# Mutating a nanobody against a DUF721 domain-containing protein

The target is a DUF721 domain-containing protein from a Planctomycetota bacterium.

Target sequence: MDSSRHGNPVLVREYISRLLHQRGWTRTSEYRAVFSAWERTIPESIAKRSKPVSFRSGRLIVVVSSAPLLDELRCFRSSEFLNLLNSDLGSHPESRNVVVQKLVFKSA

Starting nanobody, numbered sequentially along the chain: QVQLVESVGGLVQPGDSLRLSCAASGPDYILEHLAWFRQVPGKEREFVSHINPYGKGYYADSVEGRFTISRDSAKRTVYLQMNTLAPEDTAAYYCAAKYKSENSNNDDNYQVSWGQGTLVTVSS

Computed backbone of the complex, before any changes:
Amino acid sequence: MDSSRHGNPVLVREYISRLLHQRGWTRTSEYRAVFSAWERTIPESIAKRSKPVSFRSGRLIVVVSSAPLLDELRCFRSSEFLNLLNSDLGSHPESRNVVVQKLVFKSA
Amino acid sequence: QVQLVESVGGLVQPGDSLRLSCAASGPDYILEHLAWFRQVPGKEREFVSHINPYGKGYYADSVEGRFTISRDSAKRTVYLQMNTLAPEDTAAYYCAAKYKSENSNNDDNYQVSWGQGTLVTVSS
């Protein structure tokens, strides 16, 4: 039994604040977590020539500055790197619920 | 899944040529893309060459003009002709194949198989 059904502005304010924070935090946290996982897991020579630019709806878009590298990543390394990313995300408590569903490589 | 086996590599002198082959066994899927990569111990795996389903070859800058990739679809085999070899070409060479593992028009069921590697040593 609550102490105030309709007159407790603290509970309402807290509820609204929690919704806004969760929505904003979750989206920002996912971007940061995924981009950080890219930096931690992808080989340095590839990371130097690529840049994650978007994470939305489970899709990570990475721009690549070299045509031969773009071909390599699209044709042979996408599944390997997807697994590396998701393994790294799962190993950190703050990103355990973040999953990259697809890697999309584009030319710069 | 598709298994890939590289030919025996070798020890060669600078300036020599060597031809590697890589044959597929196991399930009779059509190999769409074939490639060669290489790795020096302690370094990252490096792209060398790729041949697409239409027979067009692509090359890393470091090997273009010296290496030629080719394929024989009937034998399910990819080749790498390596000319004008230099000590920096010393590495374990791996072939790779990308293929669709199920006969379904609606499924994107691509797989990539890798060979176990073969050592090429170019003495200095």

All structures and binding effects described here are predicted by computation, not measured in a laboratory.

Candidate 1. The starting nanobody is the first template, the design against which a candidate is compared. The mutation A35->P replaces a CDR1 alanine that rests against target F76. Predicted binding strength for this variant is far lower than for the template. No reliable bound structure emerges, but proline restricts the backbone and lacks an amide hydrogen, so it may distort the strand beside F76.

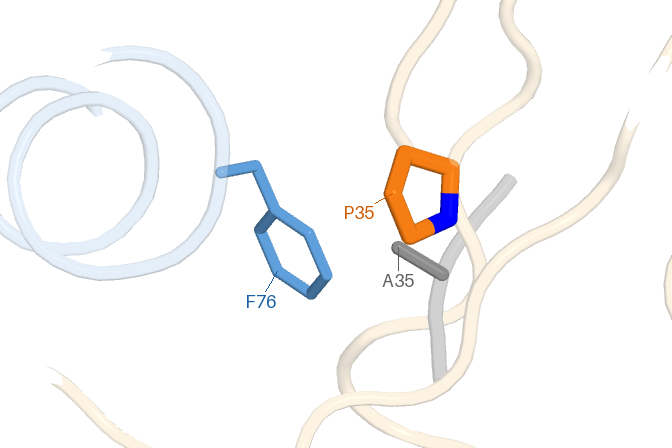
Binder mutation A35->P beside target F76, with the old side chain in gray, the new one in orange and the target in blue. The close-ups each come from a single predicted structure, whose polar contacts are dashed; the text counts only contacts that most of the models share.

Candidate 2. H50->Y changes a CDR2 histidine that hydrogen-bonds to target D71 and lies against F76, while K98->W changes a CDR3 lysine that contacts target C75. After these mutations, the computed affinity is much lower. The variant cannot be placed on the target with confidence. Either larger ring could crowd the site, and their effects cannot be separated.

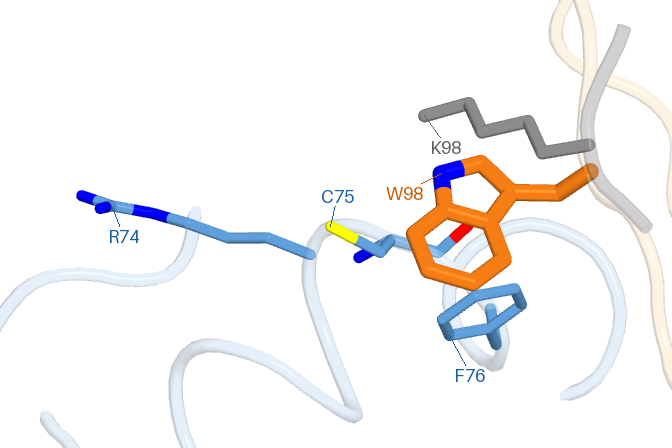
Binder mutation K98->W, overlaid on the template's pose, with target R74, C75 and F76.

Candidate 3. A35->Y replaces the alanine next to target F76, and Y58->Q replaces a CDR2 tyrosine that only grazes target D71. Binding after the pair is predicted to be far weaker. The new contacts are uncertain. Tyrosine at 35 may take up room that F76 needs, though the glutamine could also contribute.

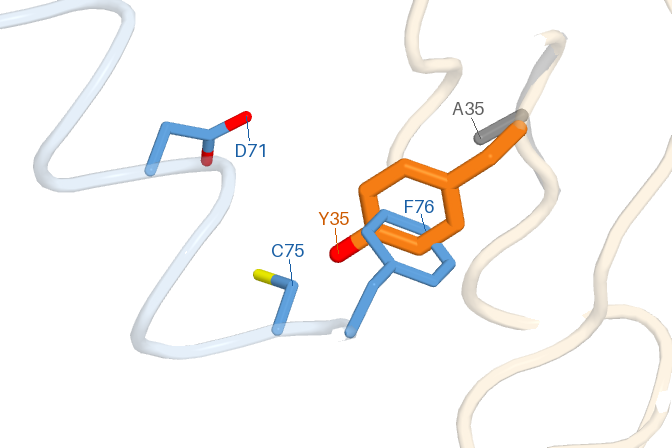
Binder mutation A35->Y, overlaid on the template's pose, with target D71, C75 and F76.

Candidate 4. A96->Q lengthens a CDR3 residue that also sits against target F76. Predicted binding moves sharply downward. There is no dependable model of the complex, but a long polar side chain probably fits poorly where a methyl group meets an aromatic ring.

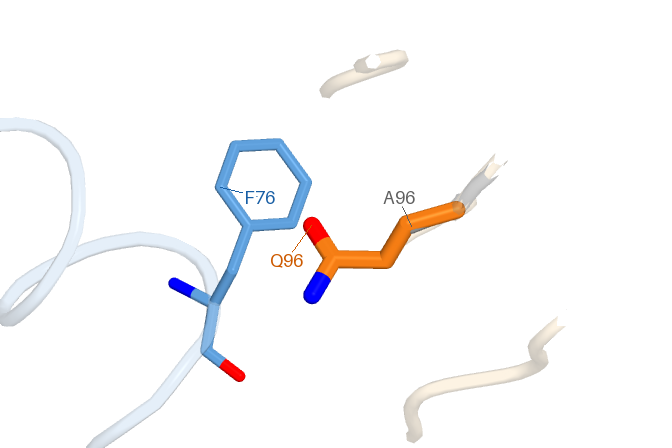
Binder mutation A96->Q, overlaid on the template's pose, with target F76.

Candidate 5. A35->F, H50->R and, in CDR3, V112->Y enlarge three residues that touch target F76, including the hydrogen-bond partner of target D71. For this variant, the modelled interface binds far worse. It settles into no clear position. Too much bulk around F76 is a plausible cause, although no single mutation can be blamed.

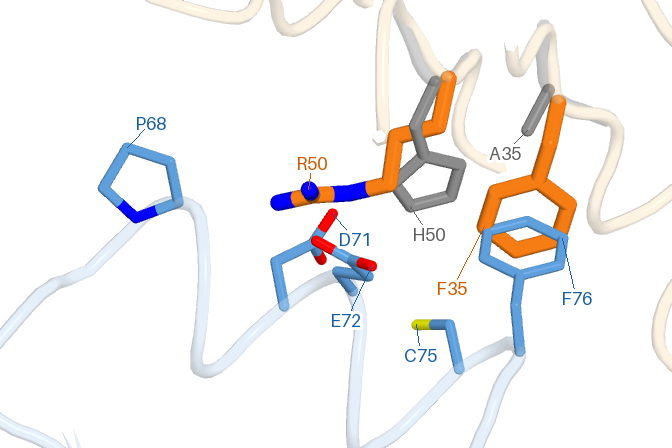
Binder mutations H50->R and A35->F, overlaid on the template's pose, with target P68, D71, E72, C75 and F76.

Candidate 6. L34->F alters a CDR1 leucine that hardly reaches target F76. The binder bearing it is expected to stick about as well as the template, which remains the starting nanobody. The phenylalanine makes equally little contact, probably because this side chain faces the nanobody's core. Binder K98 gains a hydrogen bond to the backbone of target R74, with no evident benefit.

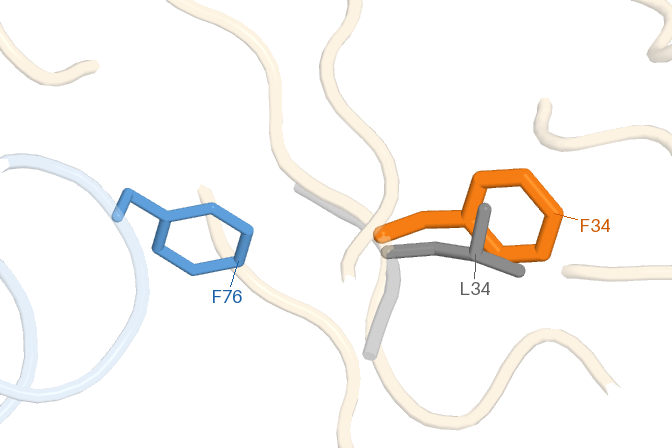
Binder mutation L34->F with target F76.

Candidate 7. A96->G removes the CDR3 methyl group that meets target F76. Computed binding strength is lower than for the template, and the bound arrangement is uncertain. Glycine may leave a gap or loosen the backbone. Together with the glutamine result, this suggests that alanine is close to the size this spot accepts.

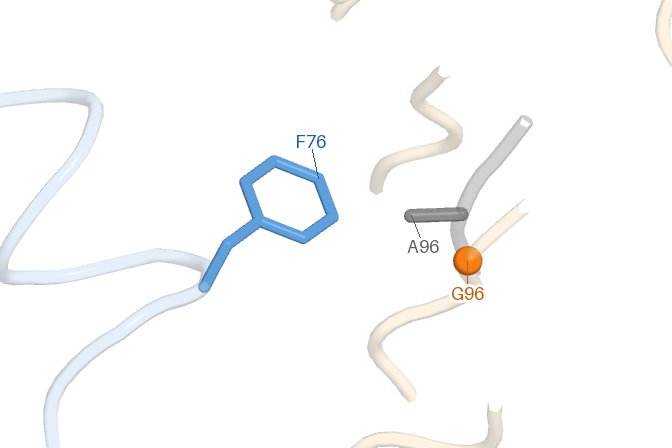
Binder mutation A96->G with target F76.

Candidate 8. H33->S shrinks a CDR1 histidine lying against target F76, and Y58->T shrinks the tyrosine that brushes target D71. After these mutations, the predicted affinity is higher, and this candidate becomes the template. S33 keeps the contact with F76, while T58 forms a hydrogen bond to D71. The shorter side chain seems to place its hydroxyl better for the carboxylate, but either mutation could account for the gain.

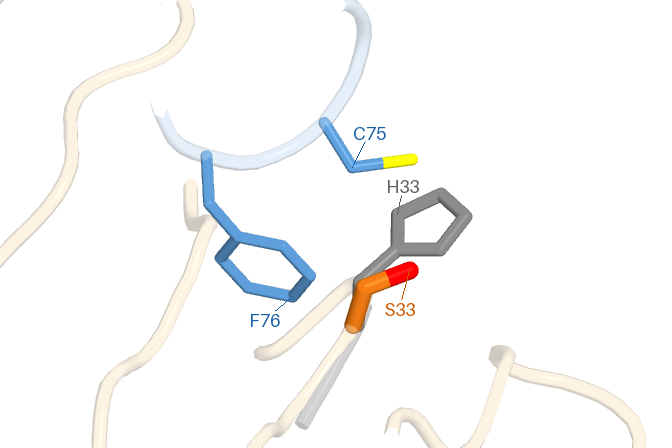
Binder mutation H33->S with target C75 and F76.

Candidate 9. S33->A takes the hydroxyl off the new serine next to target F76. Modelled binding after this mutation is much weaker. With no trustworthy complex, contacts cannot explain the drop, though it suggests that the hydroxyl matters.

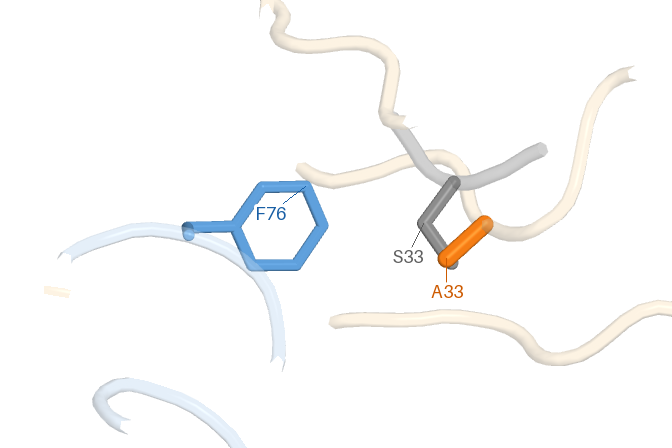
Binder mutation S33->A with target F76.

Candidate 10. S33->T and V112->I each add a carbon to a residue touching target F76, and D108->T replaces a CDR3 aspartate that forms a salt bridge with target K102. The predicted direction for binding is steeply downward. The new contacts are unresolved. Even modest extra bulk may crowd F76, but the change at 108 could also play a part.

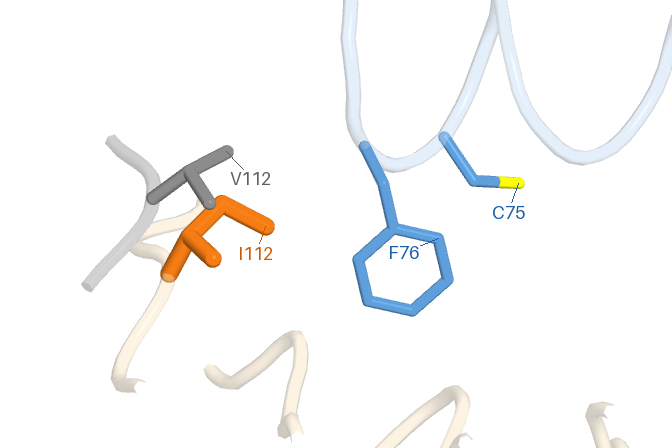
Binder mutation V112->I with target C75 and F76.

Candidate 11. L34->D puts a charge in place of the leucine that skims target F76, and V112->A trims a valine that presses on the same ring. For this variant, the interface is computed to bind far worse. No convincing complex forms in the model. A charge facing the core could disturb the fold, and alanine could leave F76 less covered.

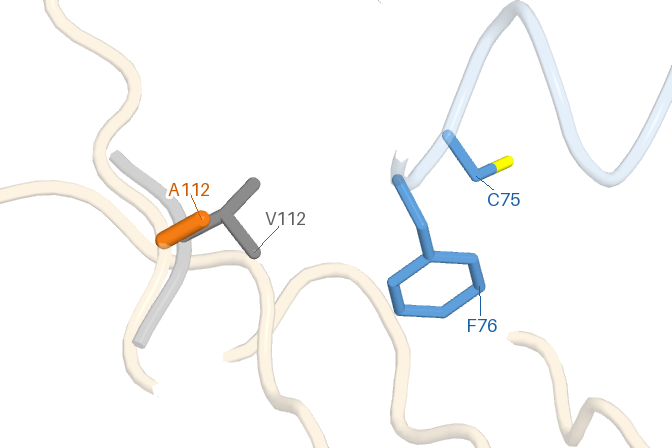
Binder mutation V112->A, overlaid on the template's pose, with target C75 and F76.

Candidate 12. H50->L replaces the histidine that engages target D71 and F76, A97->E changes a CDR3 alanine in faint contact with F76, and D108->T removes the charge paired with target K102. The binder bearing all three is predicted to stick much worse than the template. Its placement is unreliable. Leucine cannot supply the side-chain hydrogen bond to D71, and glutamate may fit badly at 97, so there are several possible causes.

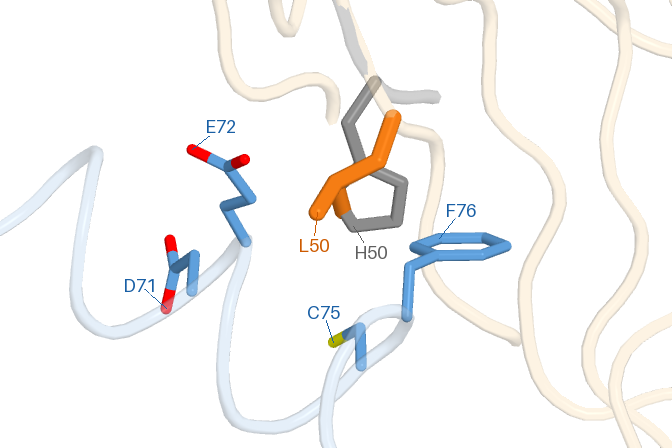
Binder mutation H50->L with target D71, E72, C75 and F76.

Candidate 13. G57->P in CDR2 and Y99->A in CDR3 change residues with no lasting target contact, while D108->Q neutralizes the partner of target K102. Predicted binding strength is higher than for the template, and all three mutations are carried forward. None of the new residues holds a contact with the target, so the salt bridge is gone. Elsewhere, binder H50 now meets target C75 and binder T58 nestles against target D71, while binder K98 and W114 lose their contacts with target C75 and R77, respectively. The gain is probably indirect, perhaps from proline stiffening CDR2 or from a shift in CDR3.

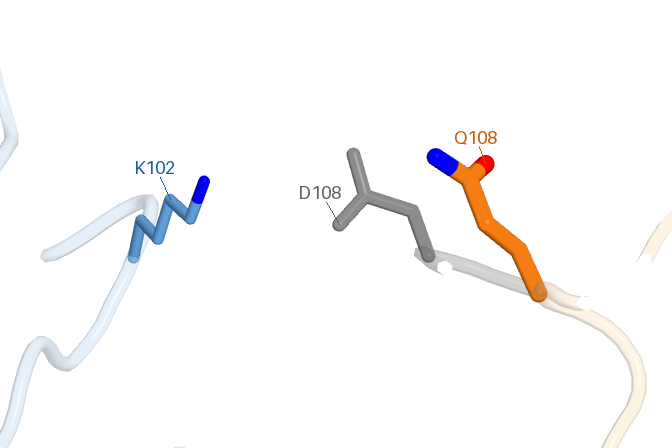
Binder mutation D108->Q with target K102.

Candidate 14. S33->A is now made in the new template, where the serine touches target F76 only lightly. After this mutation, the expected affinity is far lower. Alanine touches F76 just as lightly, so the contacts do not explain the loss. The same result in two templates suggests that the hydroxyl has another role, perhaps supporting the nanobody's own loops.

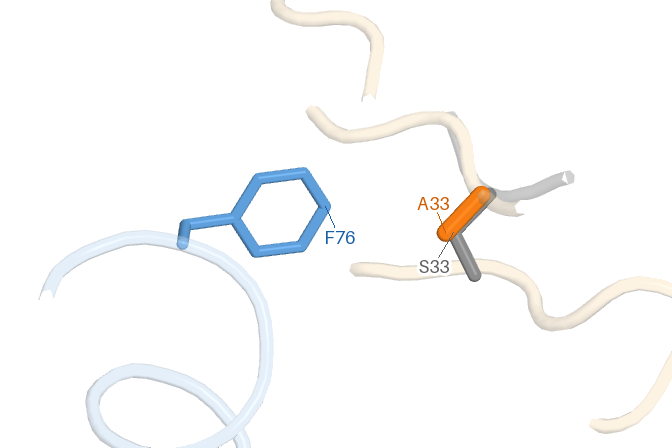
Binder mutation S33->A beside target F76.

Candidate 15. A35->G removes the CDR1 methyl group resting on target F76. Binding after this mutation is predicted to be stronger, and the candidate becomes the template. G35 has only marginal contact with F76, and binder T58 recovers a hydrogen bond to target D71 that the previous template lacks. Extra room may let F76 settle more comfortably, which fits the losses in every candidate with a larger residue at 35.

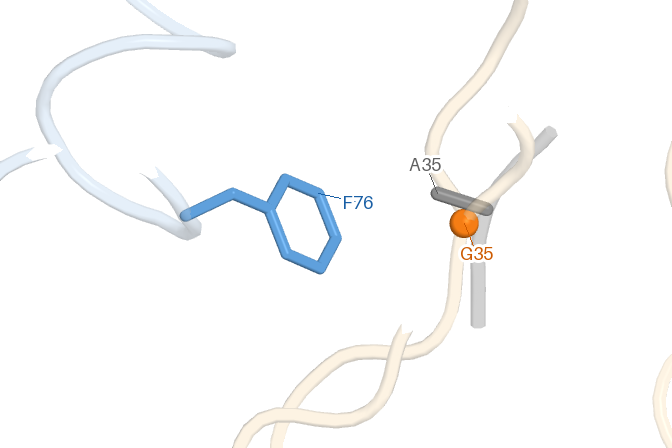
Binder mutation A35->G with target F76.

Candidate 16. H50->V and T58->Y replace the two residues that hydrogen-bond to and lean on target D71; the histidine also touches target C75 and F76. Computed binding falls steeply. No bound position is well supported. Valine has no side-chain donor, and tyrosine at 58 scarcely reaches D71 in the starting nanobody, so both hydrogen bonds are probably lost.

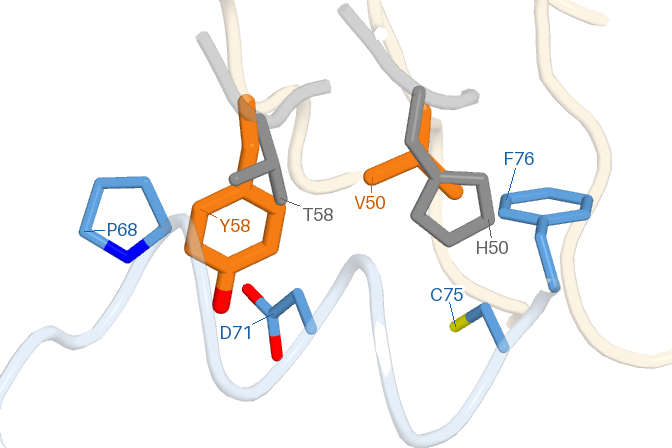
Binder mutations H50->V and T58->Y with target P68, D71, C75 and F76.

The best design is candidate 15, which carries H33->S, A35->G, G57->P, Y58->T, Y99->A and D108->Q. It is predicted to bind far better than the starting nanobody, and its interface is modelled with confidence.

Final sequence: QVQLVESVGGLVQPGDSLRLSCAASGPDYILESLGWFRQVPGKEREFVSHINPYGKPTYADSVEGRFTISRDSAKRTVYLQMNTLAPEDTAAYYCAAKAKSENSNNDQNYQVSWGQGTLVTVSS

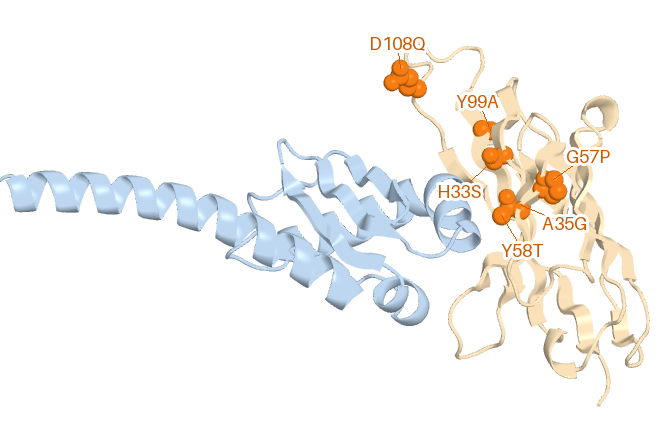
The whole final complex, with the target in pale blue, the binder in pale orange and side chains that differ from the start as orange spheres.

The predictions favor a binder that surrounds target F76 without crowding it. Binder S33, F37, H50, A96 and V112 line this ring, and glycine at 35 appears to leave it room. Smaller is not always better: serine is preferred to alanine at 33, and alanine to glycine at 96. Next to this pocket, target D71 is best served by hydrogen-bond donors of suitable reach, histidine at 50 and threonine at 58.

The rest of the modelled interface comes largely from framework residues that no candidate tests. Aromatic binder F37 and F47 lie against target E72, with F37 also meeting target R77. Binder E44 contacts target P43 and hydrogen-bonds to the backbone of target E44 and S45 and to the S45 side chain. In CDR3, binder K98 again touches target C75 in the final design, while the salt bridge to target K102 appears dispensable. The predictions argue against proline at 35 and glutamine at 96. Less directly, since these mutations come only in combinations, they also disfavor large rings at 35, replacing H50 or V112, and acidic residues at 34 or 97.